Mutating a nanobody against Cx9C motif-containing protein 4

The target is mitochondrial Cx9C motif-containing protein 4 from Agaricomycetes.

Target sequence: MASKNSEPPCQTEACSLQSCLNKNTYSPERCDEHLKNLYLCCQKMYDDDSDGRTESTACPMPDVVKRWIKDHST

Starting nanobody and first baseline, numbered sequentially along the chain: QVQLVESGGGLVQAGGSLRLSCAASGFTSSKYVAHWYRQAPGKEREWVAAIGTDGSNTHYADSVKGRFTISRDNAKNTVYLQMNSLKPEDTAVYYCNVLGLTRESGLRSYWGQGTQVTVSA

A model of the two together, with the target as the first chain:
Amino acid sequence: MASKNSEPPCQTEACSLQSCLNKNTYSPERCDEHLKNLYLCCQKMYDDDSDGRTESTACPMPDVVKRWIKDHST
Amino acid sequence: QVQLVESGGGLVQAGGSLRLSCAASGFTSSKYVAHWYRQAPGKEREWVAAIGTDGSNTHYADSVKGRFTISRDNAKNTVYLQMNSLKPEDTAVYYCNVLGLTRESGLRSYWGQGTQVTVSA
Repeated sequence: MASKNSEPPCQTEACSLQSCLNKNTYSPERCDEHLKNLYLCCQKMYDDDSDGRTESTACPMPDVVKRWIKDHST
Repeated sequence: QVQLVESGGGLVQAGGSLRLSCAASGFTSSKYVAHWYRQAPGKEREWVAAIGTDGSNTHYADSVKGRFTISRDNAKNTVYLQMNSLKPEDTAVYYCNVLGLTRESGLRSYWGQGTQVTVSA
């Protein structure tokens, strides 16, 4: 699926989500755990980024990820 | 901003062919699930075809199987619907629908504005 060499942060989680969506074209809600895993990875990436400049094509913007996790933690 | 722009519709004689395009922009990657739907006047919107994120796992409604082919070119962020052996009952507005990740909204579903296909007898 994804190559580890030159792989952007959280690409493994994004590939897992994409594989799930590919199998569940009509029922994307079956992939909610994969989406959660991706966003948790993205949040860790942003939390570890002291410079505030880390980005990944696999991840939404920091505020989107933070809001989603907050909304789905309670 | 997410934009989906369908094109390629038009008037065609029965038995003819058209190729629809759906150009997608605003996603964080080209890896999105895509569908084509259609809606004839006075009818409910009907699913036509689906294609997975990498171009594999294509699926078709029975009414179009063997005549229509969904494909994608991820370098161009474009999804296609090749429609062959068209029939008058294929007349409809055709809509592109994608489920994909954007920086601004996360994973969400988006619709294009539609393109008219008219098949004359």

All structures and binding outcomes here are computed predictions, not measurements.

Q: In round 1, binder L101 in CDR3 rests against target Y39 and P60. What would you expect L101T to do to binding?

A: Probably weaken it, so the baseline stays. The variant cannot be placed reliably on the target. Threonine, smaller and more polar, may cover this hydrophobic patch less well.

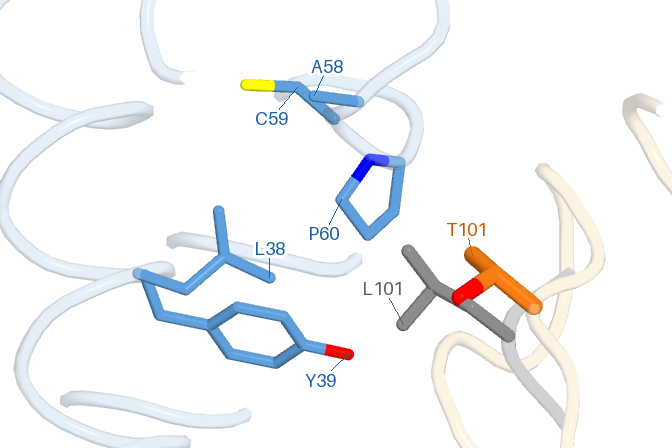
L101T near target Y39 and P60, with the old side chain gray, the new one orange and target residues blue. Dashes in these pictures mark polar contacts in a single prediction; the text counts only contacts that most of the models share.

Q: Round 2 changes the same leucine beside target Y39 and P60. Is L101F a good or a bad idea?

A: A good idea: predicted affinity rises, and this becomes the baseline. F101 lies against target A58, C59 and P60, while binder K31 loses its packing with target Q18. A flat aromatic ring plausibly covers this target loop better.

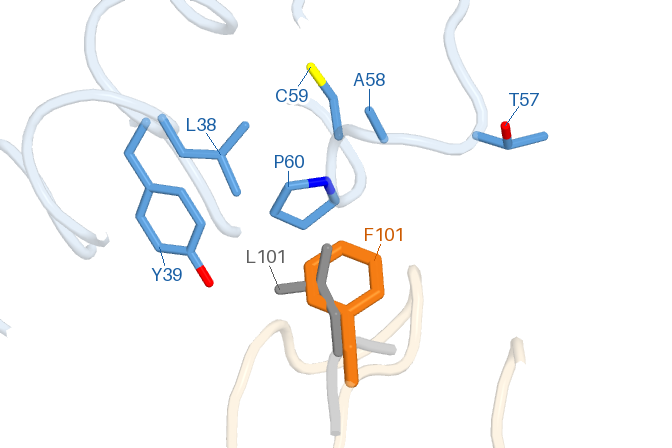
L101F beside target A58, C59 and P60.

Q: In round 3, binder K31 grazes target Q18, and binder G106 grazes target Y39, P60 and V64. Does K31R/G106Y make a better or a worse binder?

A: A far worse one, by prediction, and it is dropped. No reliable pose emerges. Tyrosine may not fit where glycine sat, but either mutation could be responsible.

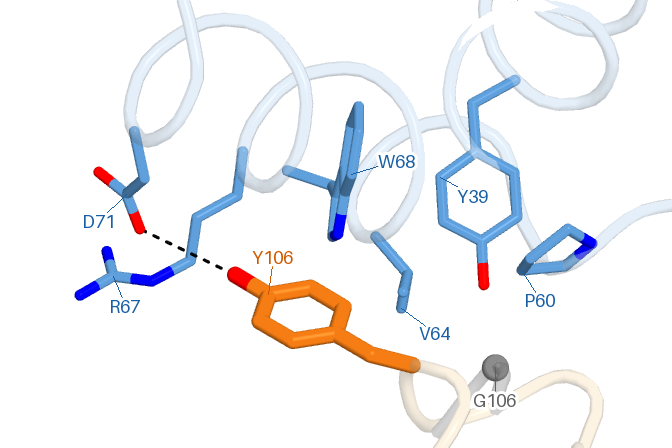
G106Y near target Y39, P60 and V64.

Q: In round 4, binder H35 in CDR1 hydrogen-bonds to the backbone of target T25, and binder T53 in CDR2 to target N22. Is H35Y/T53Y expected to increase affinity?

A: Yes, an increase is expected, and both join the baseline. Y35 keeps the bond and also packs against target T25. Y53 keeps a backbone bond to target N22 and leans on that residue and target Q18. The rings probably add useful packing, though their shares cannot be separated.

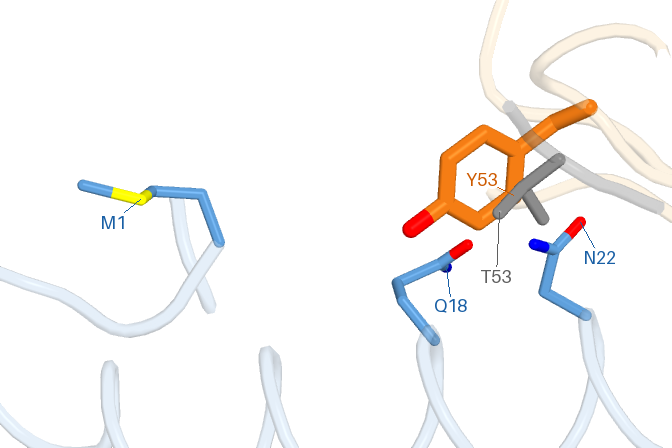
T53Y beside target Q18 and N22.

Q: In round 5, neither binder T58 in CDR2 nor S109 in CDR3 touches the target consistently. Verdict on T58I/S109R?

A: Predicted to be beneficial, and both are carried forward. I58 still has no lasting contact and R109 only brushes target P28, so the contacts do not explain the gain.

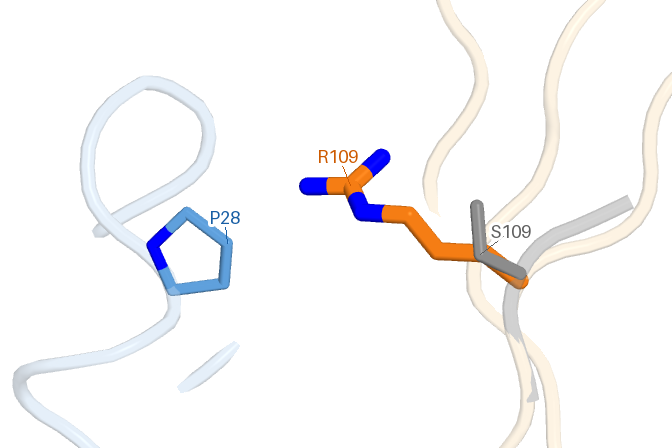
S109R near target P28.

Q: In round 6, binder G52 in CDR2 lightly touches target N22 and T25, and binder R109 brushes target P28. Does G52A/R109I bind less or more avidly than the baseline?

A: Far less avidly, as modelled, so it is set aside. A52 presses on target N22, and I109 has no regular partner. Crowding at 52 or the loss of arginine could be the cost.

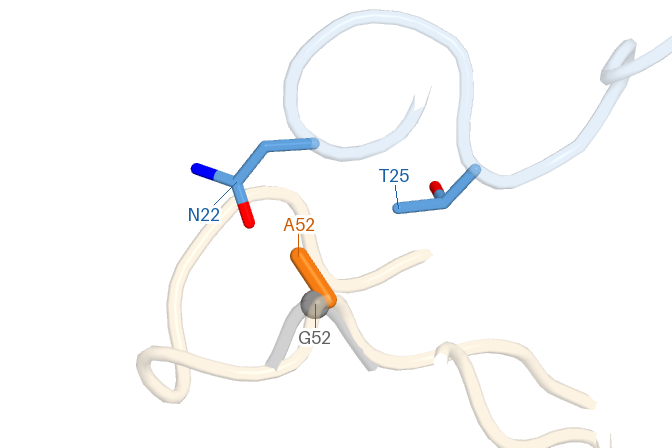
G52A beside target N22 and T25.

Q: Round 7 changes binder G52, near target N22 and T25, and binder Y53, against target Q18 and N22. What would you expect from G52N/Y53L?

A: Probably much weaker binding, and the baseline stands. N52 bonds to the backbone of target N22 and packs there and on target T25, but L53 retains only packing with target N22. Binder V33 loses target L21, and binder D54 its bond to target N22. A side chain at 52 may displace its neighbours.

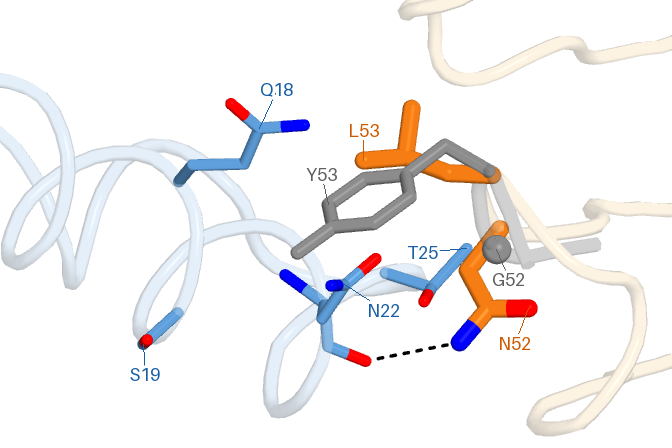
G52N/Y53L near target Q18, N22 and T25.

Q: Round 8 returns to binder G52, by target N22 and T25, and binder R109, by target P28. G52F/R109S: good idea or bad?

A: A bad idea: predicted binding drops sharply, and neither is kept. F52 reaches target L21 and N22, but binder V33 loses target L21, and binder Y53 loses target Q18 and its backbone bond to target N22. This again suggests crowding, though R109S may contribute.

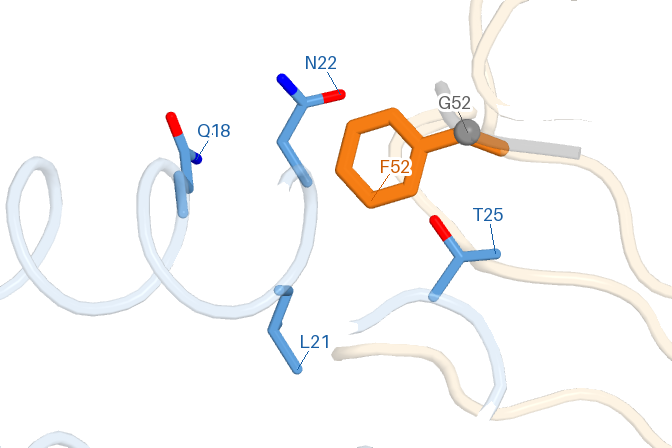
G52F near target L21, N22 and T25.

Q: In round 9, binder F101 covers target A58 to P60. Binder L107 in CDR3 sits against target L21 and L35, its backbone bonded to target Y39. Is F101W/L107M a better or a worse binder?

A: A much worse one in the prediction, so the baseline holds. W101 adds target L38 and Y39, while M107 keeps the backbone bond but loses target L35. Tryptophan may be too large, or methionine may fit the helices less snugly.

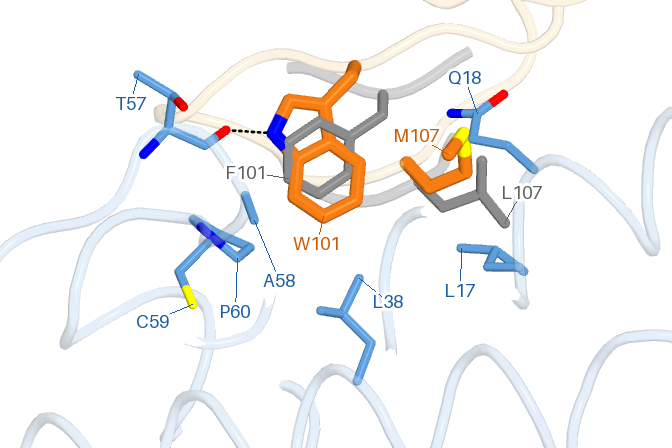
F101W/L107M near target L17, L38, A58 and P60.

Q: Round 10 alters binder Y53, on target Q18 and N22, and binder L107, on target L21 and L35. Is Y53Q/L107I expected to raise affinity?

A: No, a large decrease is expected, and the pair is discarded. Q53 hydrogen-bonds to target Q18, I107 trades target L21 for L17, and both backbone bonds survive. The lost ring or the altered branching could explain it.

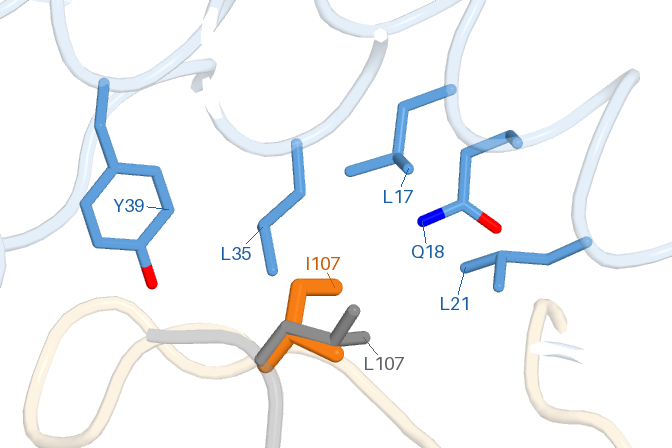
L107I among target L17, L21, L35 and Y39.

Q: In round 11, binder I51 in CDR2 skims target T25, and binder N57 hydrogen-bonds to target N22 and T25. Verdict on I51T/N57S?

A: About neutral by prediction, leaving the baseline unchanged. T51 remains a marginal contact, while S57 bonds to target T25 and the backbone of target K23. One set of polar contacts may be standing in for another.

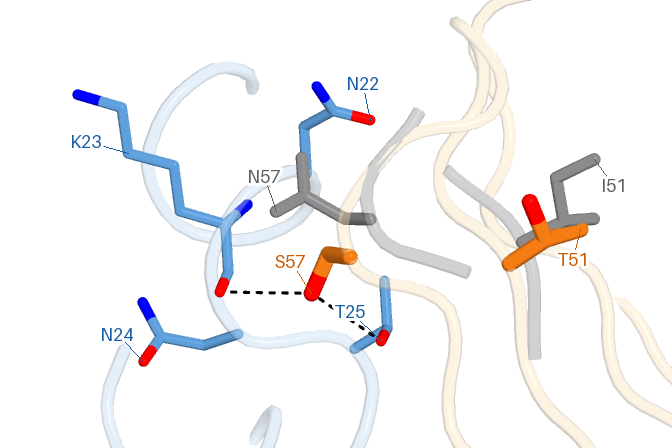
I51T/N57S beside target N22, K23 and T25.

Q: In round 12, binder Y53 again starts against target Q18 and N22. Does Y53L alone bind less or more avidly than the baseline?

A: Less avidly in the model, so tyrosine stays. L53 keeps the same partners and backbone bond, suggesting that a flat ring suits these amide side chains better. The larger fall in round 7 points to an added cost from G52N.

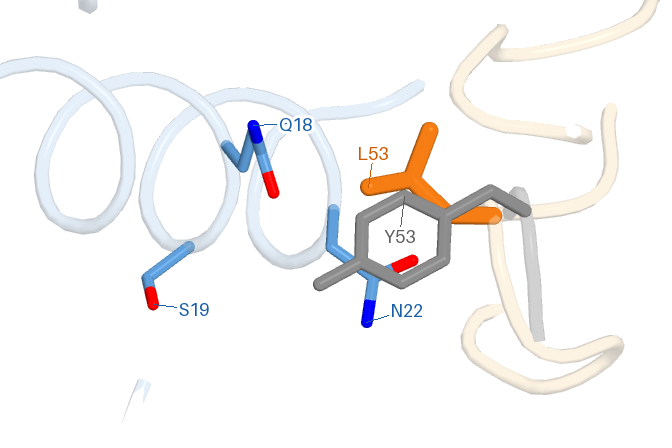
Y53L beside target Q18, S19 and N22.

Q: In round 13, binder G100 in CDR3 has no stable contact. Binder R103 bonds to the backbones of target S56, C59 and M61 and packs against the last. What would you expect G100L/R103Q to do to binding?

A: Probably strengthen it, and both enter the baseline. Q103 keeps the bonds to target S56 and M61 and rests on target T57, while binder A50 now meets target T25. L100 finds no steady partner but might stiffen CDR3, so the credit cannot be assigned.

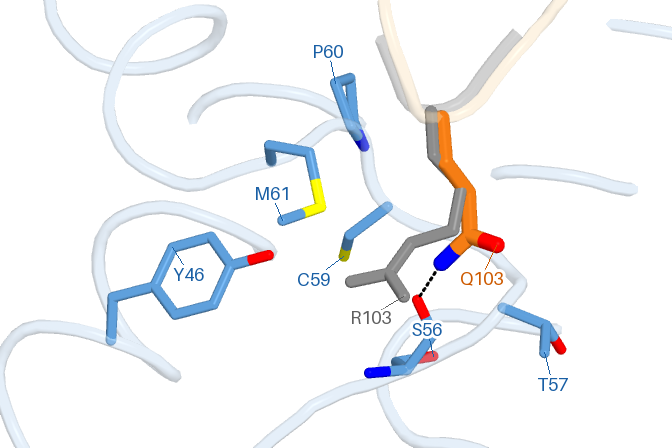
R103Q near target S56, T57 and M61.

Q: In round 14, binder D54 in CDR2 hydrogen-bonds to target N22, and binder S105 in CDR3 grazes target V64. Is D54L/S105I a good or a bad idea?

A: A bad idea: computed binding falls steeply, and it is not retained. Both new side chains make only glancing contact, although binder Q103 gains a bond to target C59. Leucine cannot replace the aspartate's hydrogen bond, which may be part of the loss.

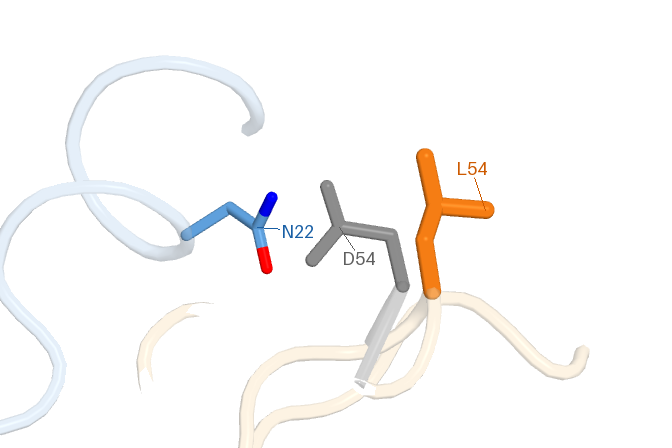
D54L beside target N22.

Q: In round 15, binder A50 in CDR2 lies against target T25, and binder D54 bonds to target N22. Does A50N/D54Q make a better or a worse binder?

A: Neither: it is predicted to be comparable, and the baseline remains. Q54 disengages and binder V33 loses target L21. New hydrogen bonds may compensate, from binder N50 and H59 to target T25 and from binder Y53 to target Q18.

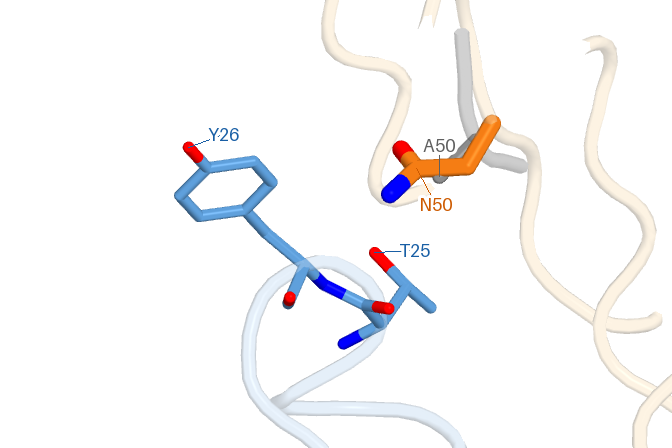
A50N beside target T25 and Y26.

Q: In round 16, binder Y35 packs against and bonds to target T25, while binder D54 bonds to target N22. Is Y35I/D54Y expected to increase affinity?

A: No, a large decrease is expected, so neither stays. Both replacements hardly reach the target. Binder S56 and N57 gain bonds to target N22, but binder N57 loses its bond to target T25, and binder F101 trades target C59 for L38. A looser hold on target T25 is a plausible cause.

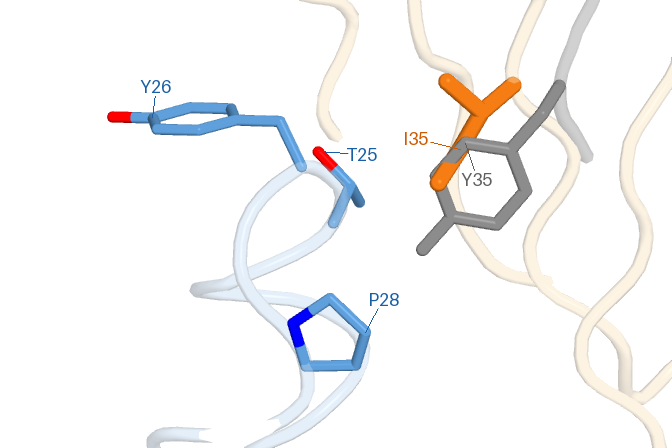
Y35I near target T25, Y26 and P28.

Q: In round 17, binder V33 in CDR1 touches target L21 and T25, and binder Q103 engages target S56, T57 and M61. Verdict on V33H/Q103L?

A: Strongly detrimental, as computed, and the baseline stands. L103 loses the bond to target S56. H33 adds contact with target N22, yet binder Y53, D54 and N57 lose bonds to target N22 or T25. The bulkier histidine may push CDR2 away, though its effect is not isolated.

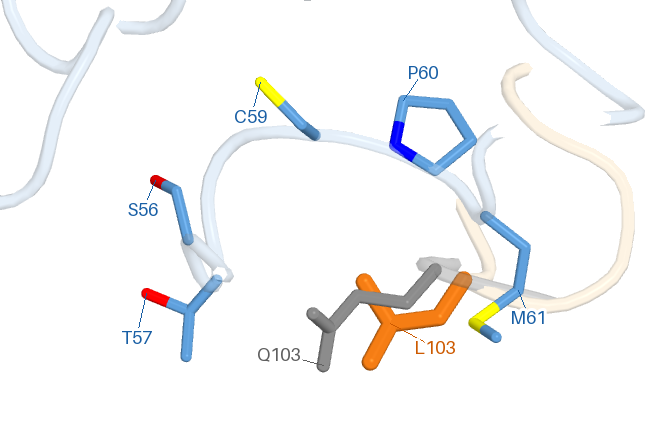
Q103L near target S56, T57 and M61.

Q: In round 18, binder Y53 rests on target N22 and bonds to it through the backbone. Does the reversion Y53T bind less or more avidly than the baseline?

A: Less avidly, by prediction, so Y53 is retained. T53 keeps the backbone bond and adds a side-chain bond to target N22, while binder D54 loses its own. The ring's packing seems to be worth more than this exchange.

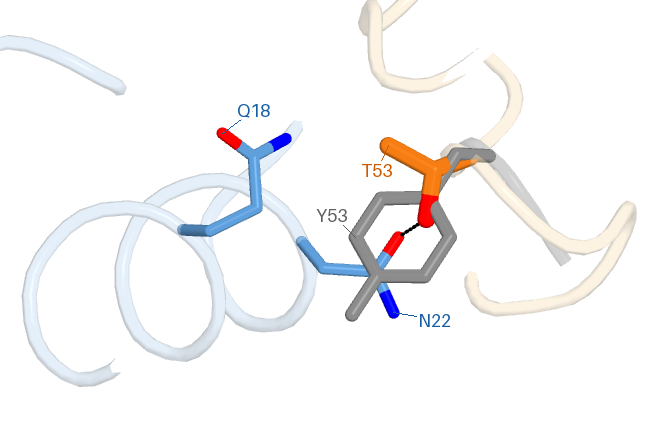
Y53T beside target Q18 and N22.

Q: In round 19, binder Y53 sits on target N22, and binder T102 in CDR3 just reaches target P60. What would you expect Y53N/T102I to do to binding?

A: Probably weaken it, and the baseline is kept. N53 holds the backbone bond without packing, and I102 has no persistent contact, though binder Q103 gains contacts with target C59 and M61. Losing the ring is a likely cause, but T102I may share in it.

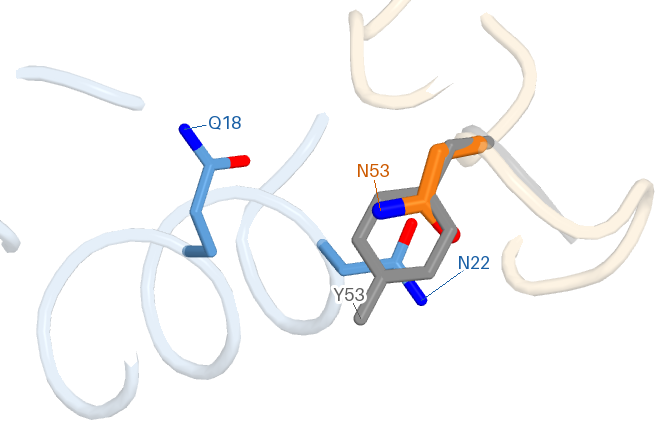
Y53N beside target Q18 and N22.

The best design is the baseline from round 13, carrying H35Y/T53Y/T58I/G100L/L101F/R103Q/S109R. It is predicted to bind far better than the starting nanobody, with a confidently modelled interface.

Final sequence: QVQLVESGGGLVQAGGSLRLSCAASGFTSSKYVAYWYRQAPGKEREWVAAIGYDGSNIHYADSVKGRFTISRDNAKNTVYLQMNSLKPEDTAVYYCNVLLFTQESGLRRYWGQGTQVTVSA

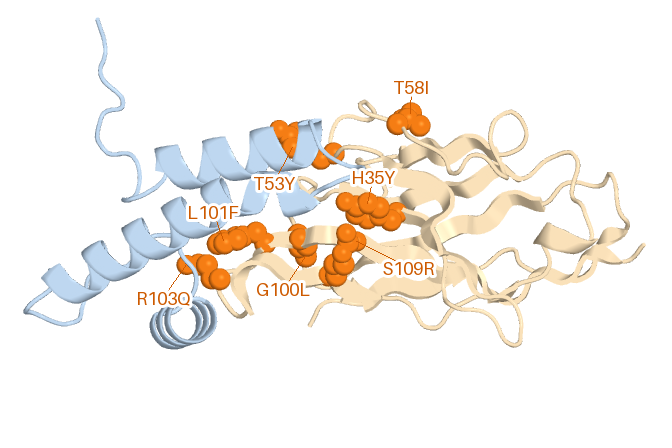
The final complex, with the target pale blue, the binder pale orange and side chains that differ from the start as orange spheres.

Around target L21, N22 and T25, the predictions favor close packing combined with hydrogen bonds. On the binder, that means a compact V33, tyrosines at 35 and 53, and polar side chains at 54 and 57. The ring at 53 has the clearest support, since both leucine and threonine do worse as single mutations. The bond from binder D54 appears dispensable when other bonds replace it.

In CDR3, they favor phenylalanine at 101 over target A58 to P60, and leucine at 107 against target L21 and L35. Position 103 appears to suit a side chain that can donate a hydrogen bond to the target backbone, here glutamine. Binder I58, L100 and R109 arrive in favorable pairs, but their individual value is unknown.

The predictions argue against a small polar residue at 101 and, with less certainty because the mutations come in pairs, against replacing the binder's glycines at 52 and 106, enlarging 33, going beyond phenylalanine at 101, or making 54 or 103 hydrophobic. An added contact seems to help little when it displaces those around it.